The target is the HTH-type transcriptional regulator CueR from Enterobacteriaceae.

Target sequence: MNISDVAKITGLTSKAIRFYEEKGLVTPPMRSENGYRTYTQQHLNELTLLRQARQVGFNLEESGETGESV

Starting nanobody, numbered sequentially along the chain: QVQLQESGGGLVQAGGSLRLSCKASGITFSIFYTTWYRQAPGKERELVALIYSNGISGTVDSVKGRFTISRDNVQNTVYLEMNNLKPEDTAVYYCNAWDPRLNRNYWGQGTQVTVSS

A model of the two together, with the target as the first chain:
């Protein structure tokens, strides 16, 4: 499952998914032989929780926050 | 057998502080996502705070700046520090541990927090 498939299923943008990976909020995906991110059901579960948490106003700890939405 | 045991709830005056504890047996918190939820009478259970297996944490807007979630891996215990408590924080608080690989949740029995005006 590629990042585009995950974005459609979760309702997140590909940019948001990459941002969450960078912040450690989702398990880093394995890479295919061509370097593309490969996602599993575990990744879908993690991203679904994060999307649901964001809908109710979930925020990271203020230290290290840039003020841009997560 | 997995058990989560919340403690530290009680009656407190508005503006007061409490620290809730959730001690686990049968699982190790450092490999799970741990969440505090609360449920007020007649309302649905709602998310309050989350700590990731890697230790990154956060809270929802309604408690931002007042509540802090933390974890002690040696004691296998997750905490919710609650400051500047308000009557609207009155609820049963539940600890949840979640395994995203299996999509499996473990719940504690809950601890009552009552904030009087």

All structures and effects on binding described here are computed, not measured.

## Step 1: N54D and T59I

Together, N54D and T59I are predicted to be harmful, so the starting design remains the baseline. There, the binder's Asn54 hydrogen-bonds to the backbone of target Gly24, and its Thr59 pairs backbone to backbone with target Asn59. The variant cannot be placed reliably. Aspartate lacks asparagine's side-chain hydrogen-bond donor, which may matter, but either change could be responsible.

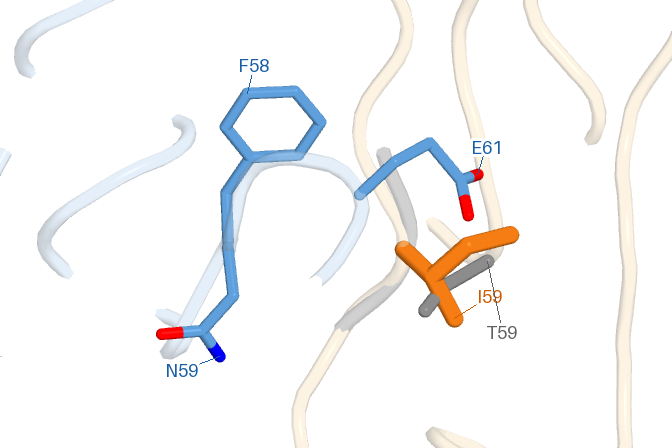
T59I laid onto the earlier pose near target Phe58, Asn59 and Glu61, with the old side chain gray, the new one orange and target residues blue. These views use one predicted model apiece and draw its polar contacts as dashes; the description keeps to bonds found in a majority of the models.

## Step 2: W98F and R101G

With W98F and R101G, computed binding stays about level, and neither is kept. In the binder's CDR3, Trp98 lies against target Asn45, Glu46 and Leu49; phenylalanine keeps all but Glu46. Gly101 only grazes target Gln42, where arginine packed.

Elsewhere, binder Tyr33 trades its hydrogen bond with target Glu46 for one with the Leu25 backbone. Binder Asn54 gains a bond to the target's Lys23 backbone, while binder Ser57 loses its bond to target Glu61. These shifts may roughly cancel.

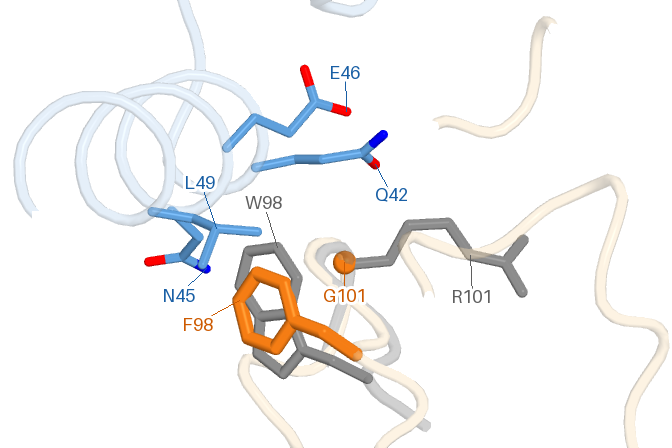
W98F and R101G beside target Gln42, Asn45, Glu46 and Leu49.

## Step 3: L50I and Y52D

The variant carrying L50I and Y52D is predicted to bind more weakly and is set aside. In the baseline's CDR2, Leu50 rests on target Leu49 and Phe58, and Tyr52 on target Leu25. No dependable pose emerges after the changes. Both altered branching and a new charge could disturb this nonpolar patch.

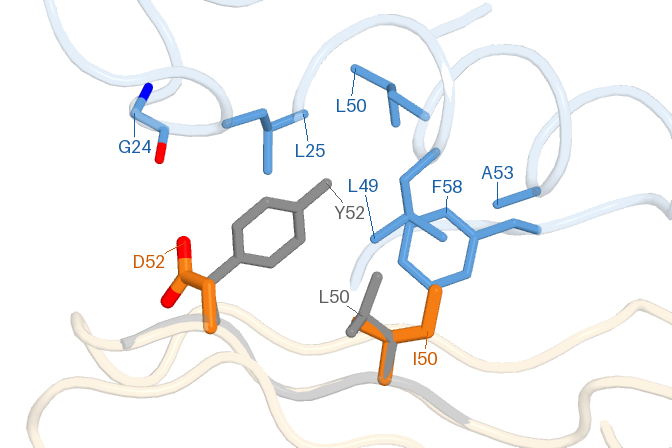
L50I and Y52D laid onto the earlier pose near target Leu25, Leu49 and Phe58.

## Step 4: L50W and Y52L

Computed binding goes down with L50W and Y52L, and the baseline stands. Both binder side chains stay hydrophobic, yet the model finds no convincing arrangement to replace their contacts with target Leu25, Leu49 and Phe58. Shape probably matters too: tryptophan may crowd the site, though its effect is not isolated.

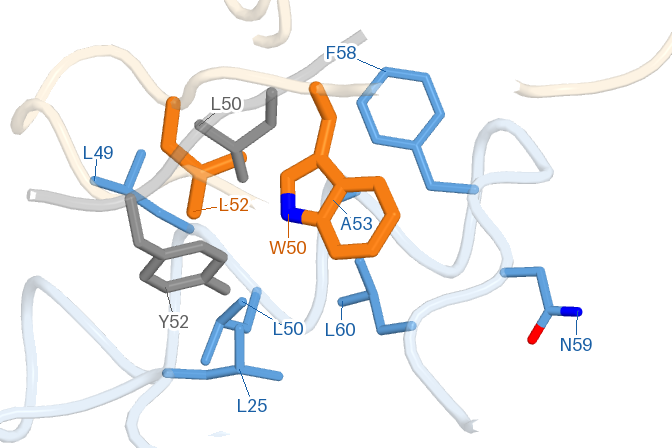
L50W and Y52L with target Leu25, Leu49, Leu50 and Phe58.

## Step 5: Y52F

Y52F is a predicted gain and enters the baseline. The binder's ring keeps its contact with target Leu25 and now also meets the target's Leu50. Tyrosine's hydroxyl made no hydrogen bond to the target, so removing it plausibly lets the ring settle among the leucines at little cost.

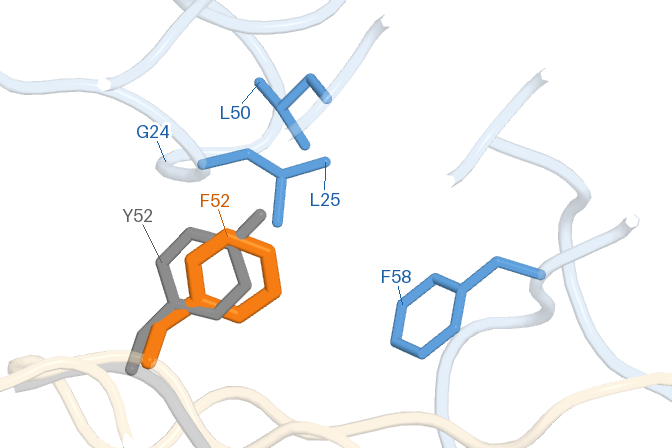
Y52F among target Gly24, Leu25, Leu50 and Phe58.

## Step 6: L50Q and R101M

L50Q with R101M makes the design much less likely to bind, by the model, and both are dropped. Binder Leu50 had packed against target Leu49 and Phe58, and binder Arg101 against target Gln42; the variant's placement is uncertain. A polar amide between nonpolar side chains is the likelier culprit, since Arg101 was replaced without net harm in step 2.

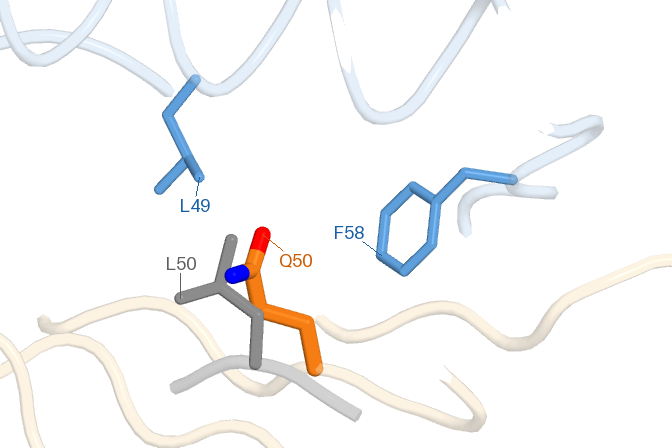
L50Q beside target Leu49 and Phe58.

## Step 7: F32L and W98Y

Computed binding goes up with F32L and W98Y, and both join the baseline. Binder position 32, in CDR1, has no consistent target contact before or after. Binder Tyr98 keeps tryptophan's contact with target Asn45 but not those with Glu46 and Leu49.

Binder Phe52 gains target Phe58, while the binder's Leu50 and Lys64 lose target Leu49 and Asn59, respectively. These contacts do not explain the improvement, and neither change can be credited alone.

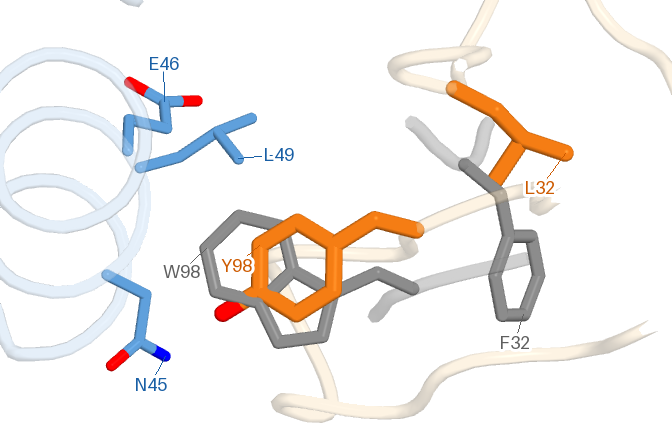
W98Y and F32L, shown with target Asn45, Glu46 and Leu49.

## Step 8: P100S

P100S is predicted to be harmless but no help, so proline stays. Binder Pro100 packs against target Gln42 and Glu46, and its backbone hydrogen-bonds to target Asn45. Serine preserves that bond and the Glu46 packing. It gives up Gln42 but adds a hydrogen bond to Glu46, apparently an even exchange.

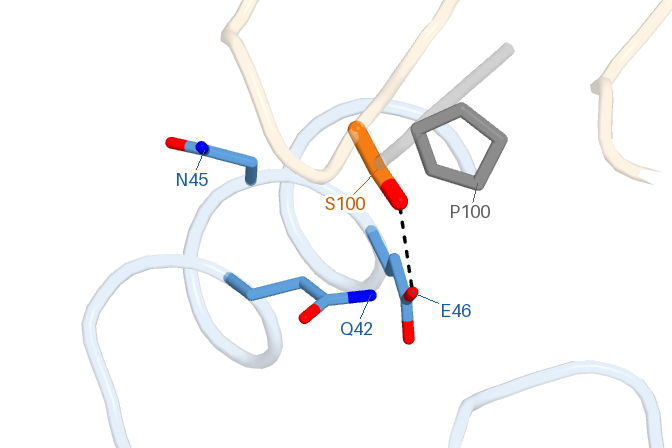
P100S next to target Gln42, Asn45 and Glu46.

## Step 9: Y98R

Y98R brings a large predicted loss and is discarded. Binder Tyr98 lay against target Asn45, whereas the arginine variant has no trustworthy pose. Tryptophan, phenylalanine and tyrosine have all been accommodated here, suggesting that this target helix suits a flat ring better than a flexible, charged chain.

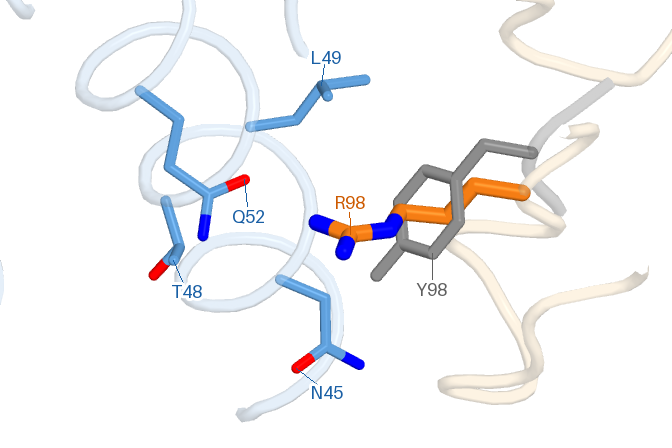
Y98R with target Asn45, Thr48, Leu49 and Gln52.

## Step 10: P100L

With P100L, the design is predicted to bind far more weakly, and the baseline is unchanged. The model no longer settles on a complex. Since both proline and serine fit at this binder position, leucine may simply be too bulky for the space by target Gln42, Asn45 and Glu46.

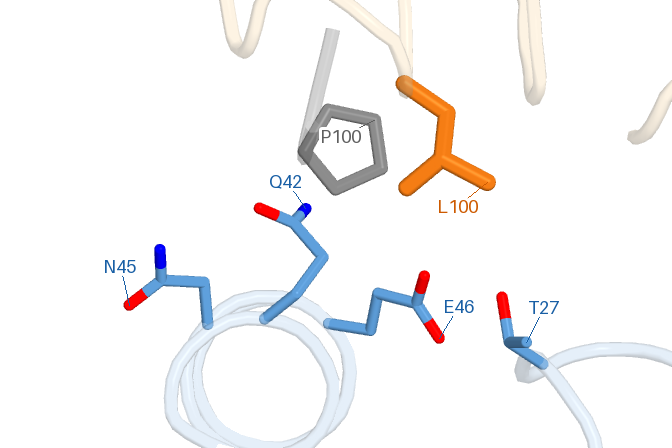
P100L near target Thr27, Gln42, Asn45 and Glu46.

## Step 11: T28I and S57T

T28I and S57T together are predicted to be helpful and are carried forward. Binder position 28 stays clear of the target, and binder Thr57 retains serine's backbone hydrogen bond with target Glu61. The binder's framework residue Leu47 gains contact with target Phe58. Threonine favors extended backbones and might steady the pairing, but the two contributions cannot be separated.

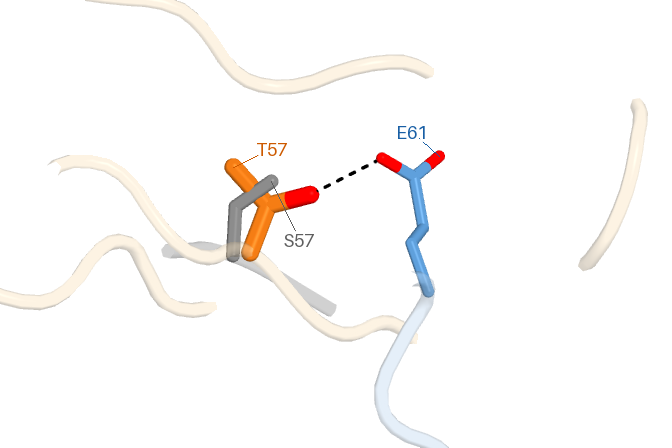
S57T beside target Glu61, with the old binder laid onto the new pose.

## Step 12: N105Q

Computed binding goes down sharply with N105Q, which is not adopted. Neither asparagine nor glutamine at this binder position contacts the target consistently, so the interface offers no explanation. An indirect effect on the shape of CDR3 is possible.

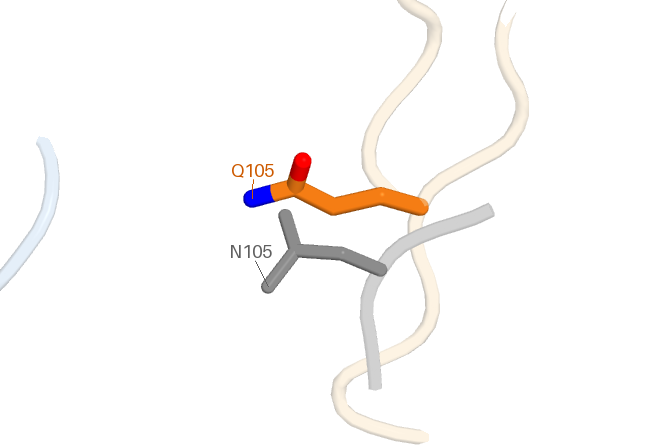
N105Q, with no target residue close enough to be drawn.

## Step 13: F52N

The F52N variant is predicted to bind more tightly and becomes the baseline. Binder Phe52 had packed against target Leu25, Leu50 and Leu60. Asparagine keeps only Leu25 of these, but hydrogen-bonds to the backbones of target Gly24 and Leu25.

The pose also shifts. Binder Tyr33 gains a hydrogen bond to target Glu46, binder Leu50 regains target Leu49, and binder Val60 meets target Gly57, while binder Asn54 loses its bond to the target's Lys23 backbone. A site that looked purely hydrophobic thus also offers backbone partners, and satisfying them, along with the reseating, may outweigh the lost ring.

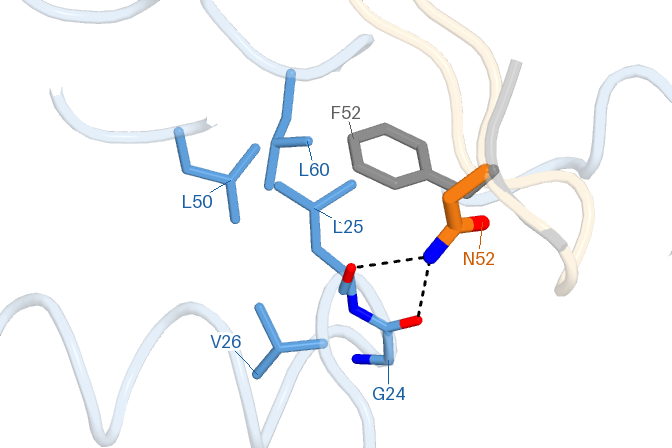
F52N with target Gly24, Leu25, Val26, Leu50 and Leu60.

## Step 14: P100D

P100D is predicted to be very harmful, so the binder keeps Pro100 and its contacts with target Gln42, Asn45 and Glu46. The variant yields no credible pose. Aspartate would put a negative charge close to target Glu46, and repulsion could explain why it fares so differently from neutral serine.

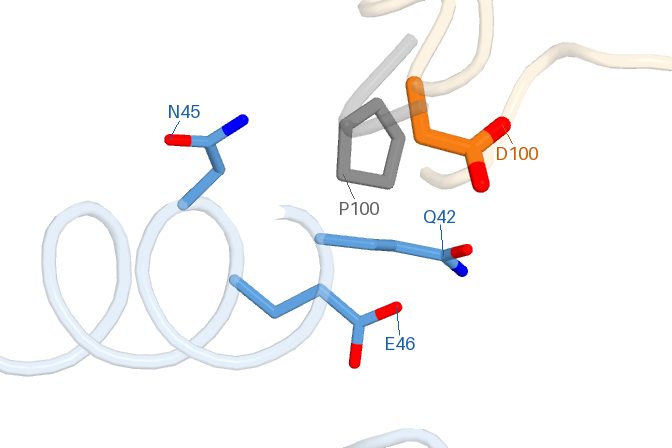
P100D laid onto the earlier pose by target Gln42, Asn45 and Glu46.

## Step 15: S53Y

S53Y leaves computed binding essentially unchanged and is not retained. Binder Ser53 had no stable contact. Tyrosine reaches target Thr27 and Glu46, hydrogen-bonding to both and packing against Glu46, and binder Asn73 gains a backbone bond with target Ser69. However, binder Tyr33 loses its own bond to Glu46, so the new contacts may partly displace an existing one.

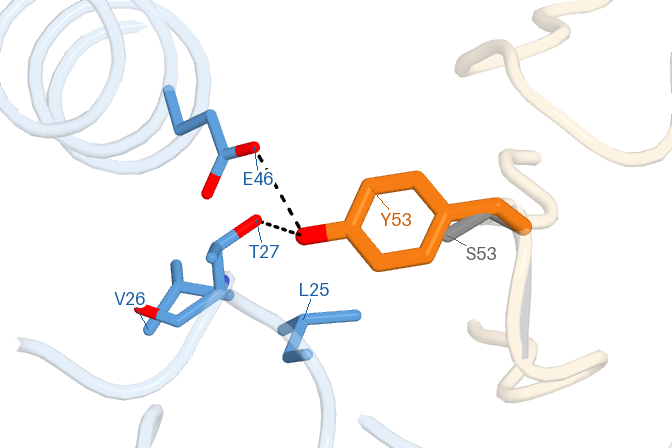
S53Y beside target Leu25, Val26, Thr27 and Glu46.

## Step 16: T57N and N103G

The pair T57N and N103G is a predicted loss, and the baseline holds. Binder Asn57 no longer makes threonine's backbone bond with target Glu61, and binder Gly103 merely brushes target Asn45, against which asparagine packed. Two separate contacts weaken at once, and either could account for the result.

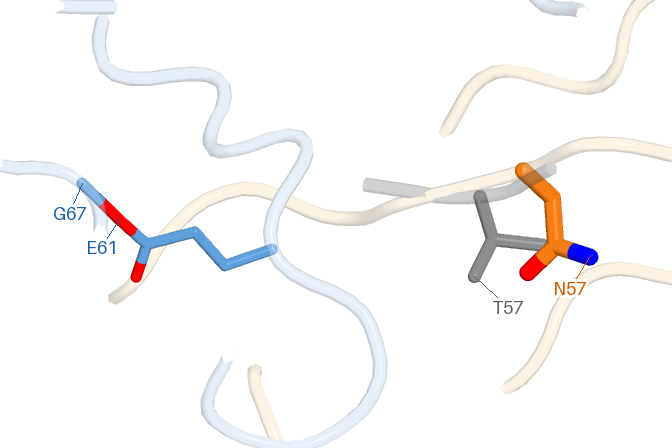
T57N with target Glu61 and Gly67.

## Step 17: G58N

By the model, G58N leaves the design far less likely to bind, and glycine is retained. Binder Gly58 only skims target Phe58 through Glu61, but it sits between Thr57 and Thr59, whose backbones pair with that stretch. With asparagine, the complex is poorly defined. Such light contact may mean that there is no room for a side chain.

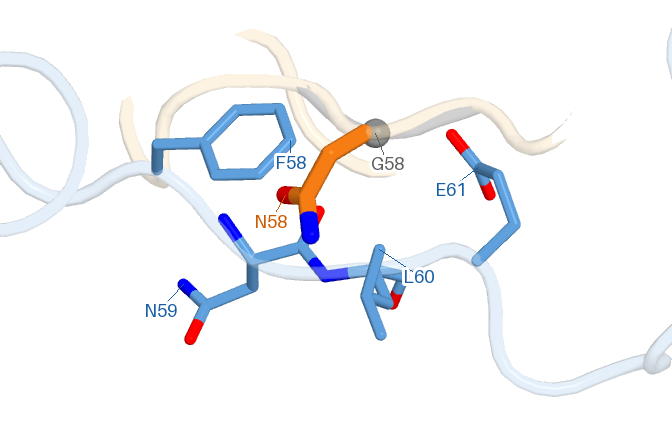
G58N laid onto the earlier pose along target Phe58, Asn59, Leu60 and Glu61.

## Step 18: S53N and N54R

With S53N and N54R, computed binding goes down, and neither is carried forward. Binder Asn53 comes just within reach of target Thr27 and Glu46, where serine made no lasting contact. Binder Arg54 still hydrogen-bonds to the target's Gly24 backbone and adds packing on Gly24 and Pro28. Binder Val60, however, loses target Phe58, a contact that may be worth more than the additions.

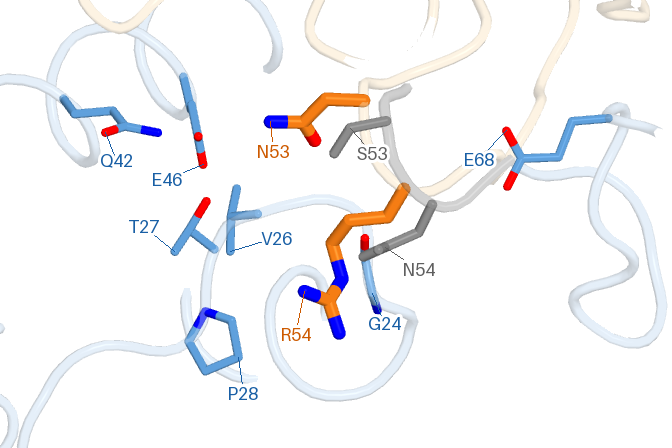
N54R and S53N near target Gly24, Thr27, Pro28 and Glu46.

## Step 19: G58Y

G58Y produces a large predicted loss and is rejected. As with asparagine, the model cannot position the binder with confidence. Two very different replacements for Gly58 now suggest that lying close along target Phe58 through Glu61 depends on glycine's small size or backbone freedom.

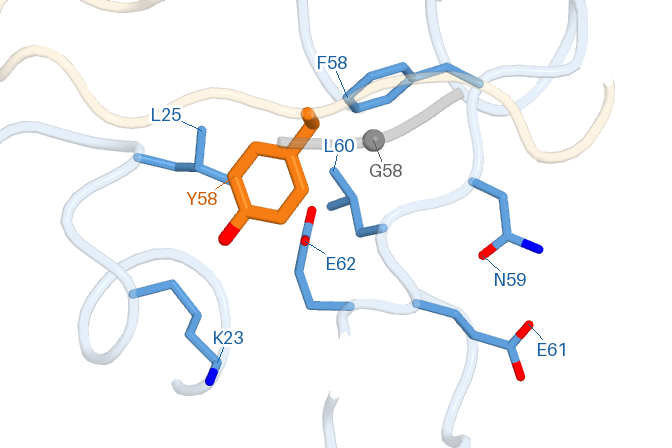
G58Y with target Phe58, Asn59, Leu60 and Glu61.

## What the target wants from a binder

The best design is the baseline from step 13, carrying T28I, F32L, Y52N, S57T and W98Y. It is predicted to bind much more tightly than the start, with a confidently modelled interface.

Final sequence: QVQLQESGGGLVQAGGSLRLSCKASGIIFSILYTTWYRQAPGKERELVALINSNGITGTVDSVKGRFTISRDNVQNTVYLEMNNLKPEDTAVYYCNAYDPRLNRNYWGQGTQVTVSS

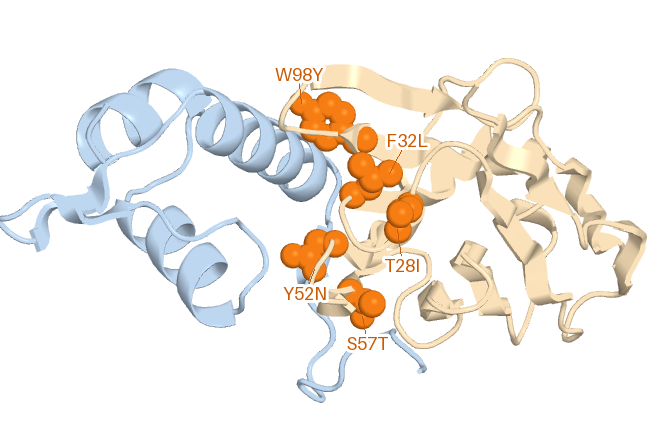
The final complex, with the target pale blue, the binder pale orange and side chains that differ from the start as orange spheres.

The predictions favor backbone pairing along target Gly57 to Glu61. Binder Thr57, Thr59 and Asp61 bond to target Glu61, Asn59 and Gly57, respectively, and binder position 58 does best as glycine. Beside this, binder Leu47, Leu50 and Val60 cover the nonpolar patch of target Leu49, Ala53 and Phe58. Every replacement of binder Leu50 accompanied a predicted loss, though none was tested alone.

At the target's Gly24 and Leu25, the model prefers small amides that bond to the backbone, supplied by binder Asn52 and Asn54, with Ile56 packing alongside. Binder Tyr33 links this loop to target Glu46 and Leu49. Along target Gln42 to Leu49, it favors an aromatic ring at binder position 98 and a compact, uncharged residue at 100, with Asn103 resting on target Asn45.

The changes to avoid, by these predictions, are a side chain at binder position 58, arginine at 98, bulk or negative charge at 100, and glutamine at 105, even though that position makes no steady contact with the target.